The surface of Hfq that this nanobody covers consists of a helix with exposed hydrophobic side chains, the edge of a neighbouring beta sheet, and the loops around them. Hfq is a bacterial RNA-binding protein, here from Pseudomonadota.

Target sequence: MSNDKKQNLQDVFLNTVRKNKTALTIFLVNGVKLQGVVTWFDNFCVLLKREGQIQLVYKHAISTIMPSQPVQLFDKDEGEDESAD

Starting nanobody: QVQLQESGGGLVQAGGSLRLSCAASGSILSIYPVGWYRQAPGKEREFVAGINQDDGTKYADSVKGRFTISRDNAKNTVYLQMNSLKPEDTAVYYCAVMLGILLNGAKFLEAFFAYWGQGTQVTVSS

Predicted starting complex, target first:
Amino acid sequence: MSNDKKQNLQDVFLNTVRKNKTALTIFLVNGVKLQGVVTWFDNFCVLLKREGQIQLVYKHAISTIMPSQPVQLFDKDEGEDESAD
Amino acid sequence: QVQLQESGGGLVQAGGSLRLSCAASGSILSIYPVGWYRQAPGKEREFVAGINQDDGTKYADSVKGRFTISRDNAKNTVYLQMNSLKPEDTAVYYCAVMLGILLNGAKFLEAFFAYWGQGTQVTVSS
């Protein structure tokens, strides 16, 4: 009947860029700019890897996450194998 | 290639209303931050209103209380309802989409928007 349930778009975005190893720029609320690839995230933080170094970035400190190239969040060509796990 | 198309512009008398629409292929407007910007002749393009991926909204001070941005997920369309229009609202209005995410009440900075429509003219006569 209703189809208005939202996915957590932040998690969909972060999973996509992690799986694709998309280079990101993360802008912090204090104006600092970080660059790297997401290797892990949870509800509170993101691990950002750049040139072999890993930084822990708390989500509370993030204002904006920008990918270096367009990211497709919902693949149309892949099967509908939705692993709810 | 993302293509955005604005519609709903036109000529209206002061005090009137218009609703602008922004459409795109796919679901891009239902999942990414969308902003409305405007540019009057001889002026810099300015932020009008924005809606982020979590449906949080922001408005320029000059339009607060008069303009409303909204998203219709079923139609993959973003709207700008413009009420109590003034001659100073005359401009070309652009919709734009940011292919990133905004957190913690971040601003809709123009430099983050990668895809822009061609614009729709809004003219408010006195």
């Amino acid at each position: 009947m209703s189809n208005d349930k939202k996915q957590n778009l932040q998690d969909v975005f972060l999973n996509t860029v992690r799986k694709n190893k998309t280079a990101l720029t993360i802008f912090l609320v204090n104006g600092v700019k970080l660059q790297g690839v997401v290797t892990w995230f949870d509800n509170f933080c993101v691990l950002l890897k750049r040139e072999g170094q890993i930084q822990l970035v708390y989500k509370h400190a993030i204002s904006t996450i920008m990918p270096s190239q367009p990211v497709q969040l919902f693949d149309k060509d892949e099967g509908e194998d939705e692993s709810a796990d | 290639q993302v293509q955005l198309q604005e519609s709903g512009g036109g000529l209206v008398q002061a005090g009137g209303s218009l609703r602008l629409s922004c459409a795109a292929s796919g679901s891009i407007l239902s999942i990414y931050p969308v902003g409305w910007y405007r540019q009057a002749p001889g002026k810099e393009r300015e932020f009008v209103a924005g809606i982020n991926q979590d449906d949080g909204t922001k408005y320029a001070d000059s339009v607060k209380g008069r303009f409303t941005i909204s998203r219709d997920n079923a139609k993959n369309t973003v709207y700008l309802q413009m009420n109590s229009l003034k001659p100073e609202d005359t401009a070309v209005y652009y919709c734009a989409v940011m292919l990133g995410i905004l957190l913690n009440g971040a601003k809709f900075l123009e430099a983050f928007f990668a895809y822009w429509g061609q614009g729709t003219q809004v003219t408010v006569s006195s």

Residues are numbered sequentially along each chain, not by an antibody scheme. All structures and binding effects described here are predicted by a model, and none is an experimental finding.

At the start, the binder's CDR3 runs along the sheet edge, where I101 and L103 form backbone hydrogen bonds with target I65 and S63. Binder N104 hydrogen-bonds to the backbone of target K59, H60 and I62, while binder F112 lies over target F27, T64 and M66. From CDR1, I31 and Y32 reach a hydrophobic patch around target L9 and L73. Every mutation below is in the binder, and each mutant is built on, and compared with, the best design so far.

The interface with the target after L99P+F112H is plausibly about as stable as before. Proline trades the leucine's contact with target P70 for one with M66, while histidine keeps target F27 and T64 but lets go of M66. The two changes may offset each other, and neither is kept.

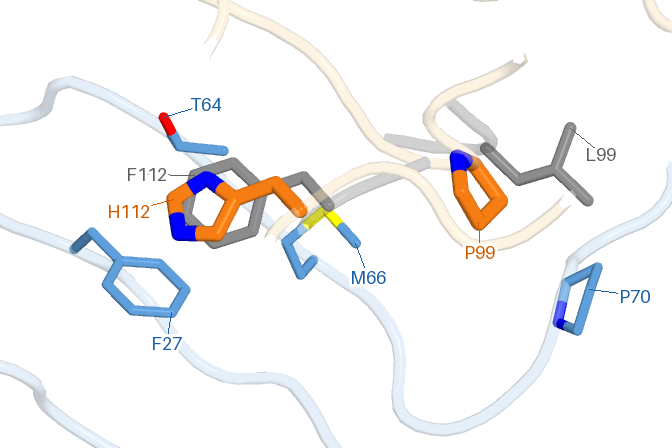
L99P and F112H beside target F27, T64, M66 and P70, with old side chains gray, new ones orange and target residues blue. Only one of the repeated predictions is pictured each time, with dashes for its possible hydrogen bonds; the description keeps to bonds found in a majority of the models.

With L109R+A111E, the predicted association with the target seems to improve. Neither CDR3 position touches Hfq consistently, before or after, so the contacts do not explain the gain. Charged side chains may simply suit exposed loop positions better than hydrophobic ones. This mutant becomes the best design so far.

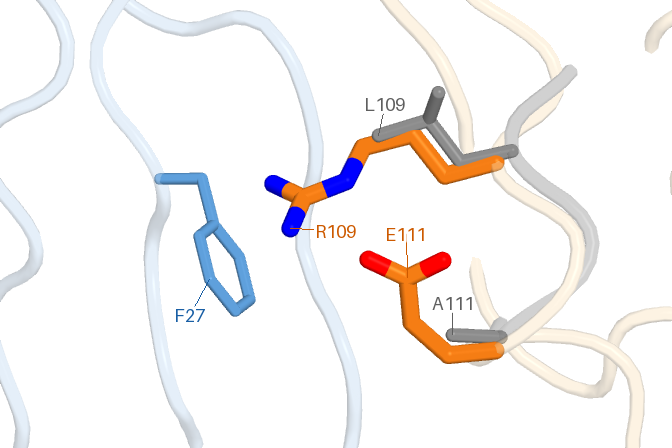
L109R and A111E near target F27.

If the binder takes on Q53L+I101R, its engagement with the target will likely be severely impaired. The model can no longer place it reliably. Binder Q53 had rested against target L9, and I101 against target Q10, F13 and I65. Burying a charged arginine in that largely hydrophobic site is the likelier problem, though the pair is not separated.

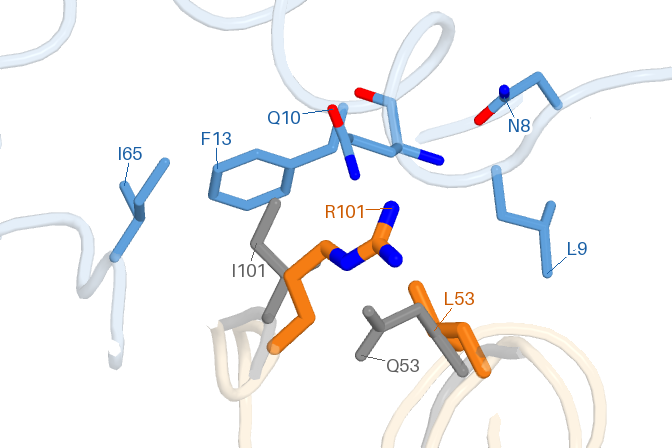
Q53L and I101R laid onto the earlier design's pose, near target L9, Q10, F13 and I65.

The S27R+Y32F+I101T+F112Y mutations greatly compromise predicted affinity, again leaving the binding geometry uncertain. Binder S27 had no lasting contact, but Y32F removes the hydroxyl that presumably bonded to the backbone of target V71. Threonine offers target F13 less hydrophobic surface than isoleucine, and F112Y adds a hydroxyl over the sheet. Any of these could contribute.

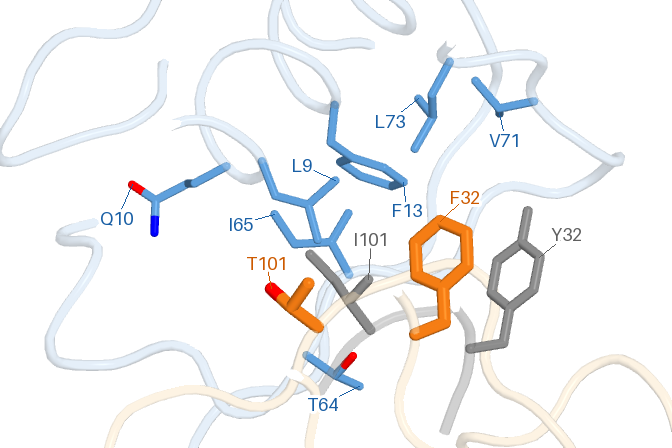
Y32F and I101T with target F13, I65, V71 and L73.

I28T+L99V makes predicted binding weaker. Binder position 28 stays off the target. The shorter valine gives up leucine's hold on target P70 and only grazes M66, P67 and V71, which suggests a loss of reach. Binder L103 also loses target I65, although binder D54 picks up target K6.

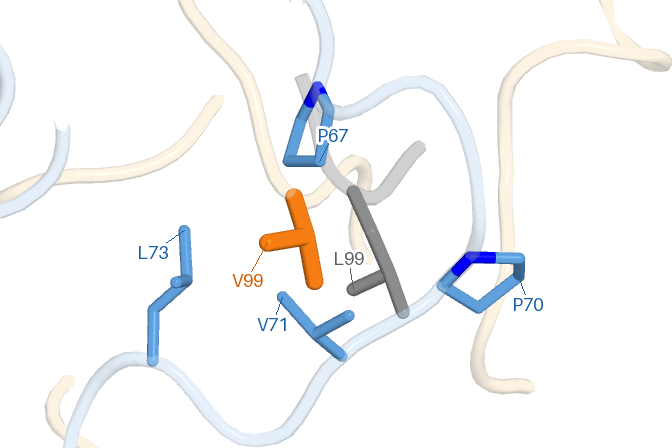
L99V near target P67, P70, V71 and L73.

The interface after S27L+I31E is plausibly less stable. Binder position 27 still makes no lasting contact. I31 had touched target L9, L73 and F74, whereas glutamate retains only F74, and a carboxylate is probably a poor partner for this oily patch. Binder D54 gains target K6, but I101 loses target Q10.

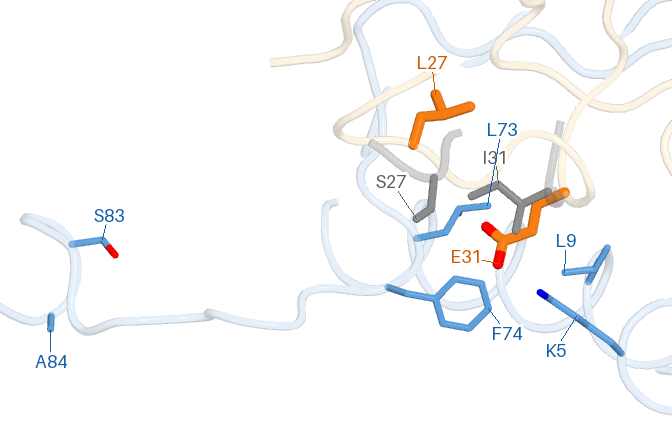
S27L and I31E with target L9, L73 and F74.

With N104T+Y115L, the modelled association seems to deteriorate sharply. Threonine loses the asparagine's hydrogen bonds to the backbone of target K59, H60 and I62, and merely brushes V29 and I62. Binder Y115 gives up only a faint contact with target P70. The lost bonds are the likelier cause, at least in this arrangement of the loop.

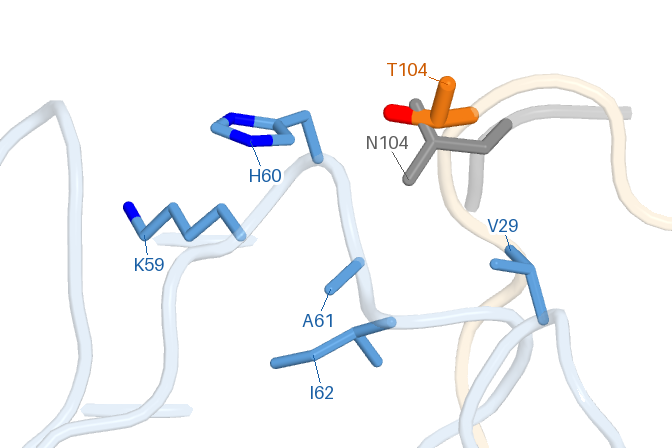
N104T beside target V29, K59, H60 and I62.

If the binder takes on N52S+M98L+F112E+A114P, its engagement will likely be greatly enhanced. Glutamate still lies against target F27 and T64, and now hydrogen-bonds to T64. Binder L98 covers target T64 as well as M66, and P114 gains M66 while perhaps stiffening the loop. Binder position 52 remains out of contact.

The interface also shifts around these mutations. Binder R109 bonds to the backbone of target V29, E111 meets target F27 and L103 reaches target K59, while binder I31 largely leaves its patch. No single mutation can take the credit, and all four pass into the new best design so far.

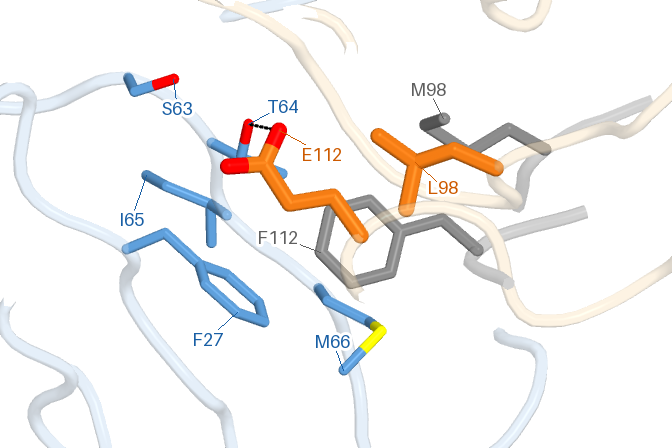
M98L and F112E with target F27, T64 and M66.

The L99V+E112F mutations severely compromise predicted affinity. Valine this time keeps target P70, and phenylalanine still covers F27 and T64, but it cannot supply the hydrogen bond to T64. Binder I101 and L103 both lose target I65. The missing bond may matter, although L99V has already appeared in a mutant predicted to be weaker.

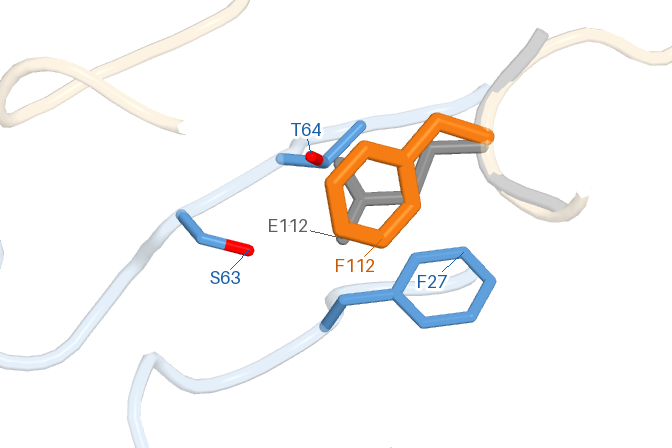
E112F beside target F27, S63 and T64.

K107F+R109P makes predicted binding much weaker. Binder K107 had lightly touched target V29 and S63, and R109 had bonded to the backbone of V29. Neither replacement keeps a lasting contact, and binder E111 loses both target F27 and its salt bridge with target K33. Proline cannot donate a hydrogen bond and may also bend the loop away.

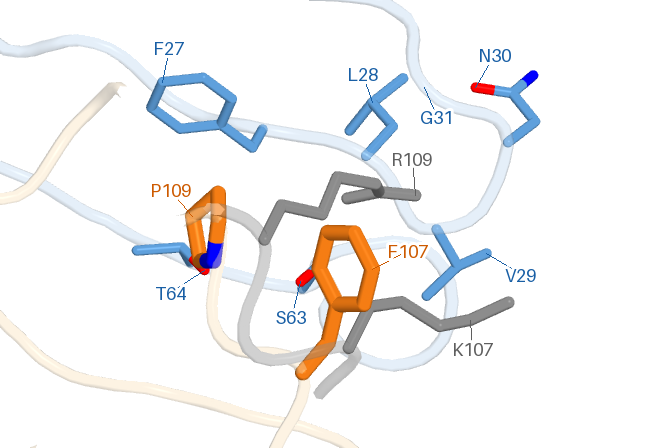
K107F and R109P near target F27, V29 and S63.

The interface after S27P+I101Y is plausibly less stable. Binder position 27 remains away from Hfq. Tyrosine preserves the backbone pairing with target I65, touches L9, Q10 and F13, and adds a hydrogen bond to the backbone of Q10. However, it loses the side-chain packing against I65, which the new contacts may not repay. Proline could also disturb CDR1.

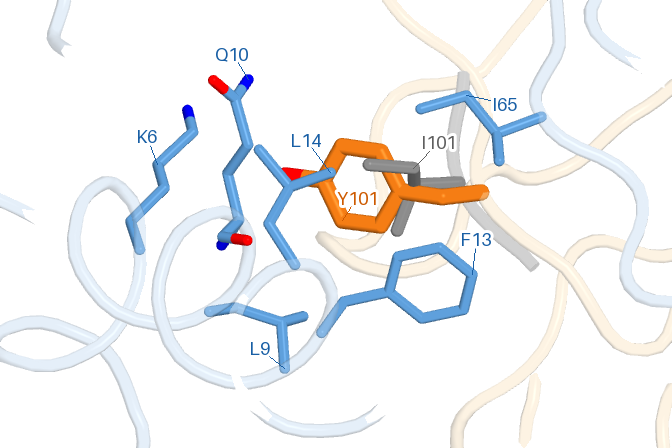
I101Y among target L9, Q10, F13 and I65.

With I31Y+D54W+K107F+R109V, the modelled association seems to deteriorate badly, and no dependable binding geometry emerges. Three lightly contacting binder positions receive bulky aromatic rings, and valine removes the arginine that bonded to target V29. Crowding and the lost bond are both possible causes.

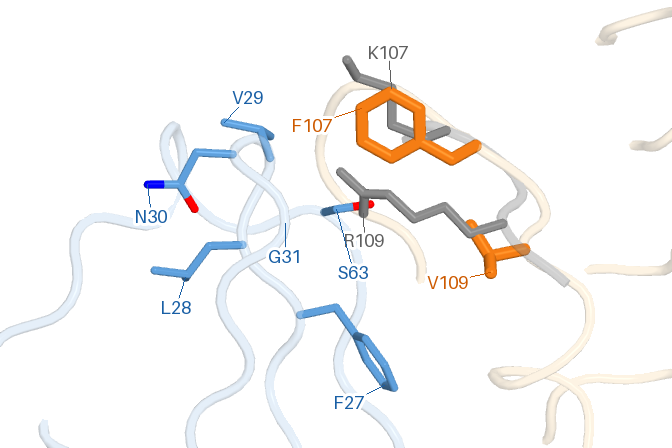
K107F and R109V near target L28, V29 and S63.

If the binder takes on R109T+E112Y, its engagement will likely be strongly impaired. Threonine loses the bond to target V29. Tyrosine covers target F27 and T64 but makes no hydrogen bond to T64, and binder L103 slips from target K59 and I65. Covering this part of the sheet is apparently not enough without the polar contacts.

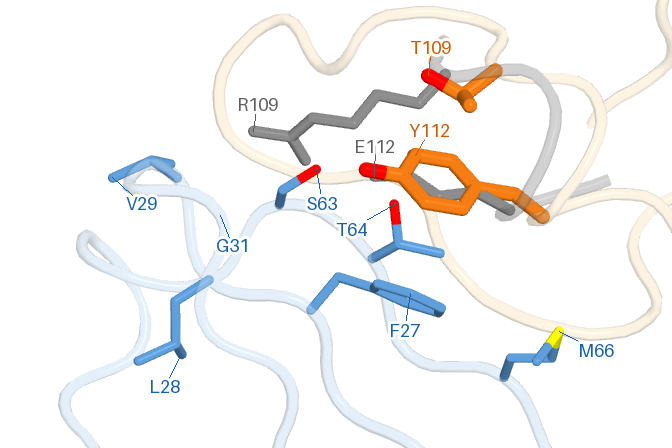
R109T and E112Y with target F27, V29 and T64.

The L98I+A106S mutations compromise predicted affinity. Isoleucine touches the same target T64 and M66 as leucine, and serine only skims target S63 and T64. The losses lie nearby: binder E111 parts from target F27 and K33, and E112 no longer packs against target T64. Branching closer to the backbone at position 98 may displace these neighbours.

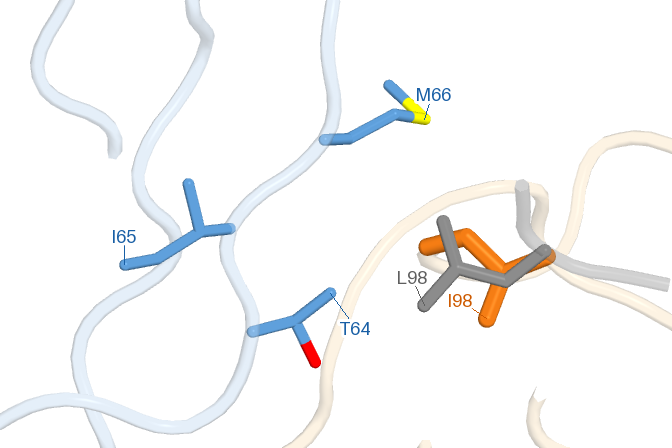
L98I beside target T64, I65 and M66.

L99R+R109F makes predicted binding far weaker. Arginine maintains the contact with target P70, though it brings a charge to a nonpolar partner. Phenylalanine exchanges the bond to target V29 for glancing contacts with L28, V29 and G31. New hydrogen bonds from binder K107 and E112 to target S63 apparently do not compensate.

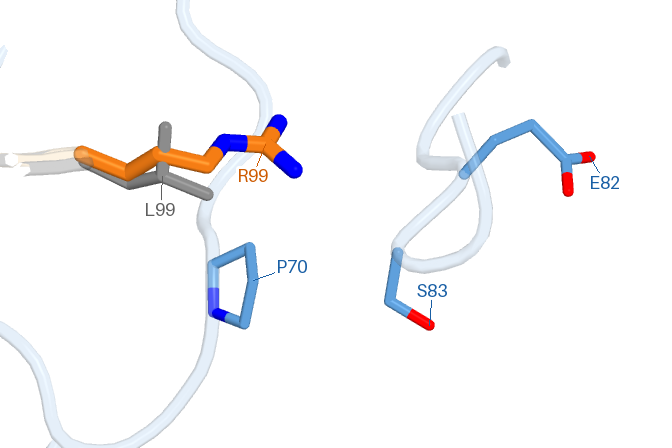
L99R with target P70, E82 and S83.

The interface after S52N+K58D+L99Q+E112G is plausibly much less stable. The two CDR2 positions stay out of contact. Glutamine leaves target P70, and glycine, having no side chain, gives up target F27 and T64 along with the hydrogen bond. Binder L98, I101 and L103 each lose a contact too, suggesting that CDR3 loosens as a whole.

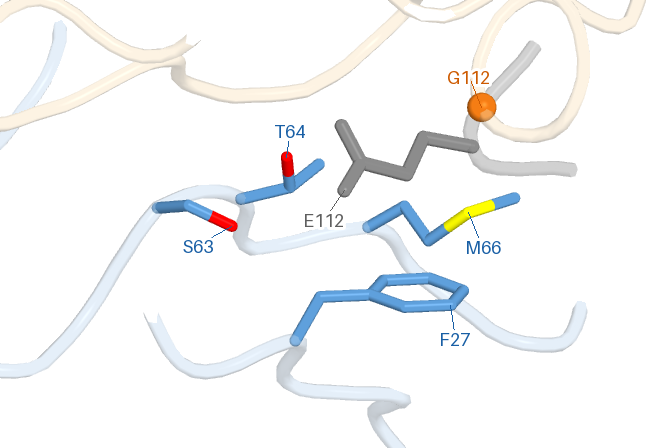
E112G near target F27, S63, T64 and M66.

With L98Y+R109Q, the predicted association seems to deteriorate steeply, and the binder's placement becomes unreliable. Tyrosine may be too large for the spot that leucine occupies over target T64 and M66. Glutamine can donate hydrogen bonds, but may be too short to reach target V29 as arginine does.

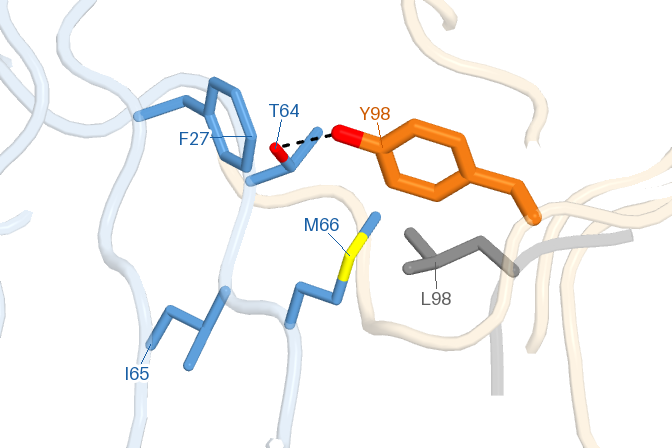
L98Y beside target F27, T64 and M66.

If the binder takes on N104V+E111M, its engagement will likely be enhanced. By now binder N104 has lost its original hydrogen bonds and only brushes the target, so valine sacrifices little by making no lasting contact. That may explain the contrast with the N104T mutant: a residue's value depends on the current loop arrangement.

Methionine gives up the salt bridge with target K33 but offers target F27 a hydrophobic partner. Binder I101 also gains target L14, while K107 settles against target V29 and bonds through its backbone to target S63. Both mutations are kept in the new best design so far.

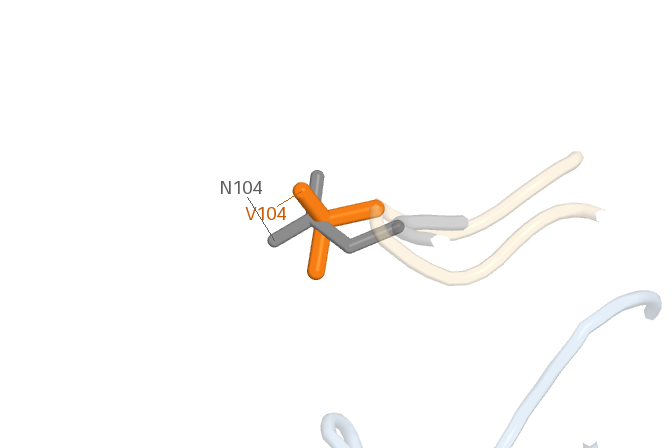
N104V, with no target residue close enough to be drawn.

The E112F+P114A mutations sharply compromise predicted affinity, and the model finds no trustworthy placement. Phenylalanine cannot reproduce the glutamate's hydrogen bonds, now made to both target S63 and T64. Alanine removes the proline ring that rested on target M66. Undoing these earlier mutations together suggests that at least one of them is important.

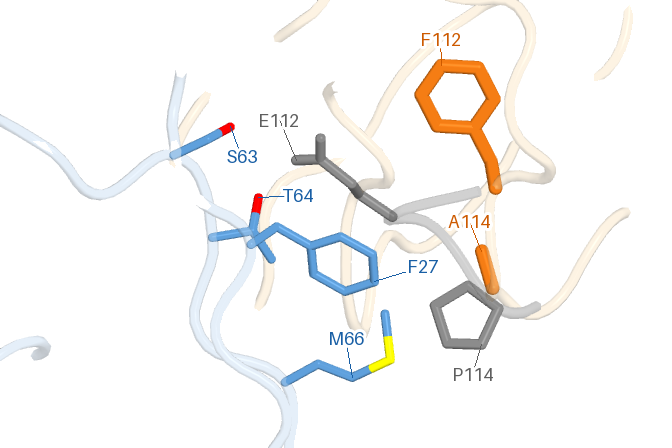
E112F and P114A laid onto the earlier design's pose, near target F27, S63, T64 and M66.

The best design overall is therefore the N104V+E111M mutant, which carries N52S+M98L+N104V+L109R+A111M+F112E+A114P relative to the start. Its interface is modelled with confidence, and its predicted binding is far better than that of the starting nanobody.

Final sequence: QVQLQESGGGLVQAGGSLRLSCAASGSILSIYPVGWYRQAPGKEREFVAGISQDDGTKYADSVKGRFTISRDNAKNTVYLQMNSLKPEDTAVYYCAVLLGILLVGAKFREMEFPYWGQGTQVTVSS

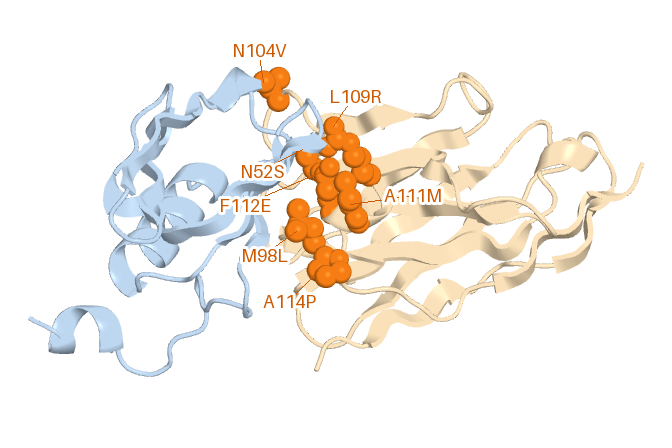
The whole final complex, with the target pale blue, the binder pale orange and side chains that differ from the start as orange spheres.

For this surface of Hfq, the predictions favor a CDR3 that pairs its backbone with target S63 and I65 and sets aliphatic side chains around that pairing. Isoleucine at binder position 101 fits among target Q10, F13, L14 and I65, while leucines at 102 and 103 cover the sheet edge. L98 and P114 suit target M66, L99 suits target P70, and M111 suits target F27. Binder Y32 and Q53 add peripheral contacts with target L73 and L9.

The predictions also favor well-placed polar groups: glutamate at binder position 112 for the hydroxyls of target S63 and T64, and arginine at 109 for the backbone of target L28 and V29. Once these are in place, they argue against replacing R109, putting an aromatic residue or glycine at 112, or changing the size or branching of L98 and I101. Because mutations always come in groups here, these preferences are inferences from recurring patterns rather than isolated effects.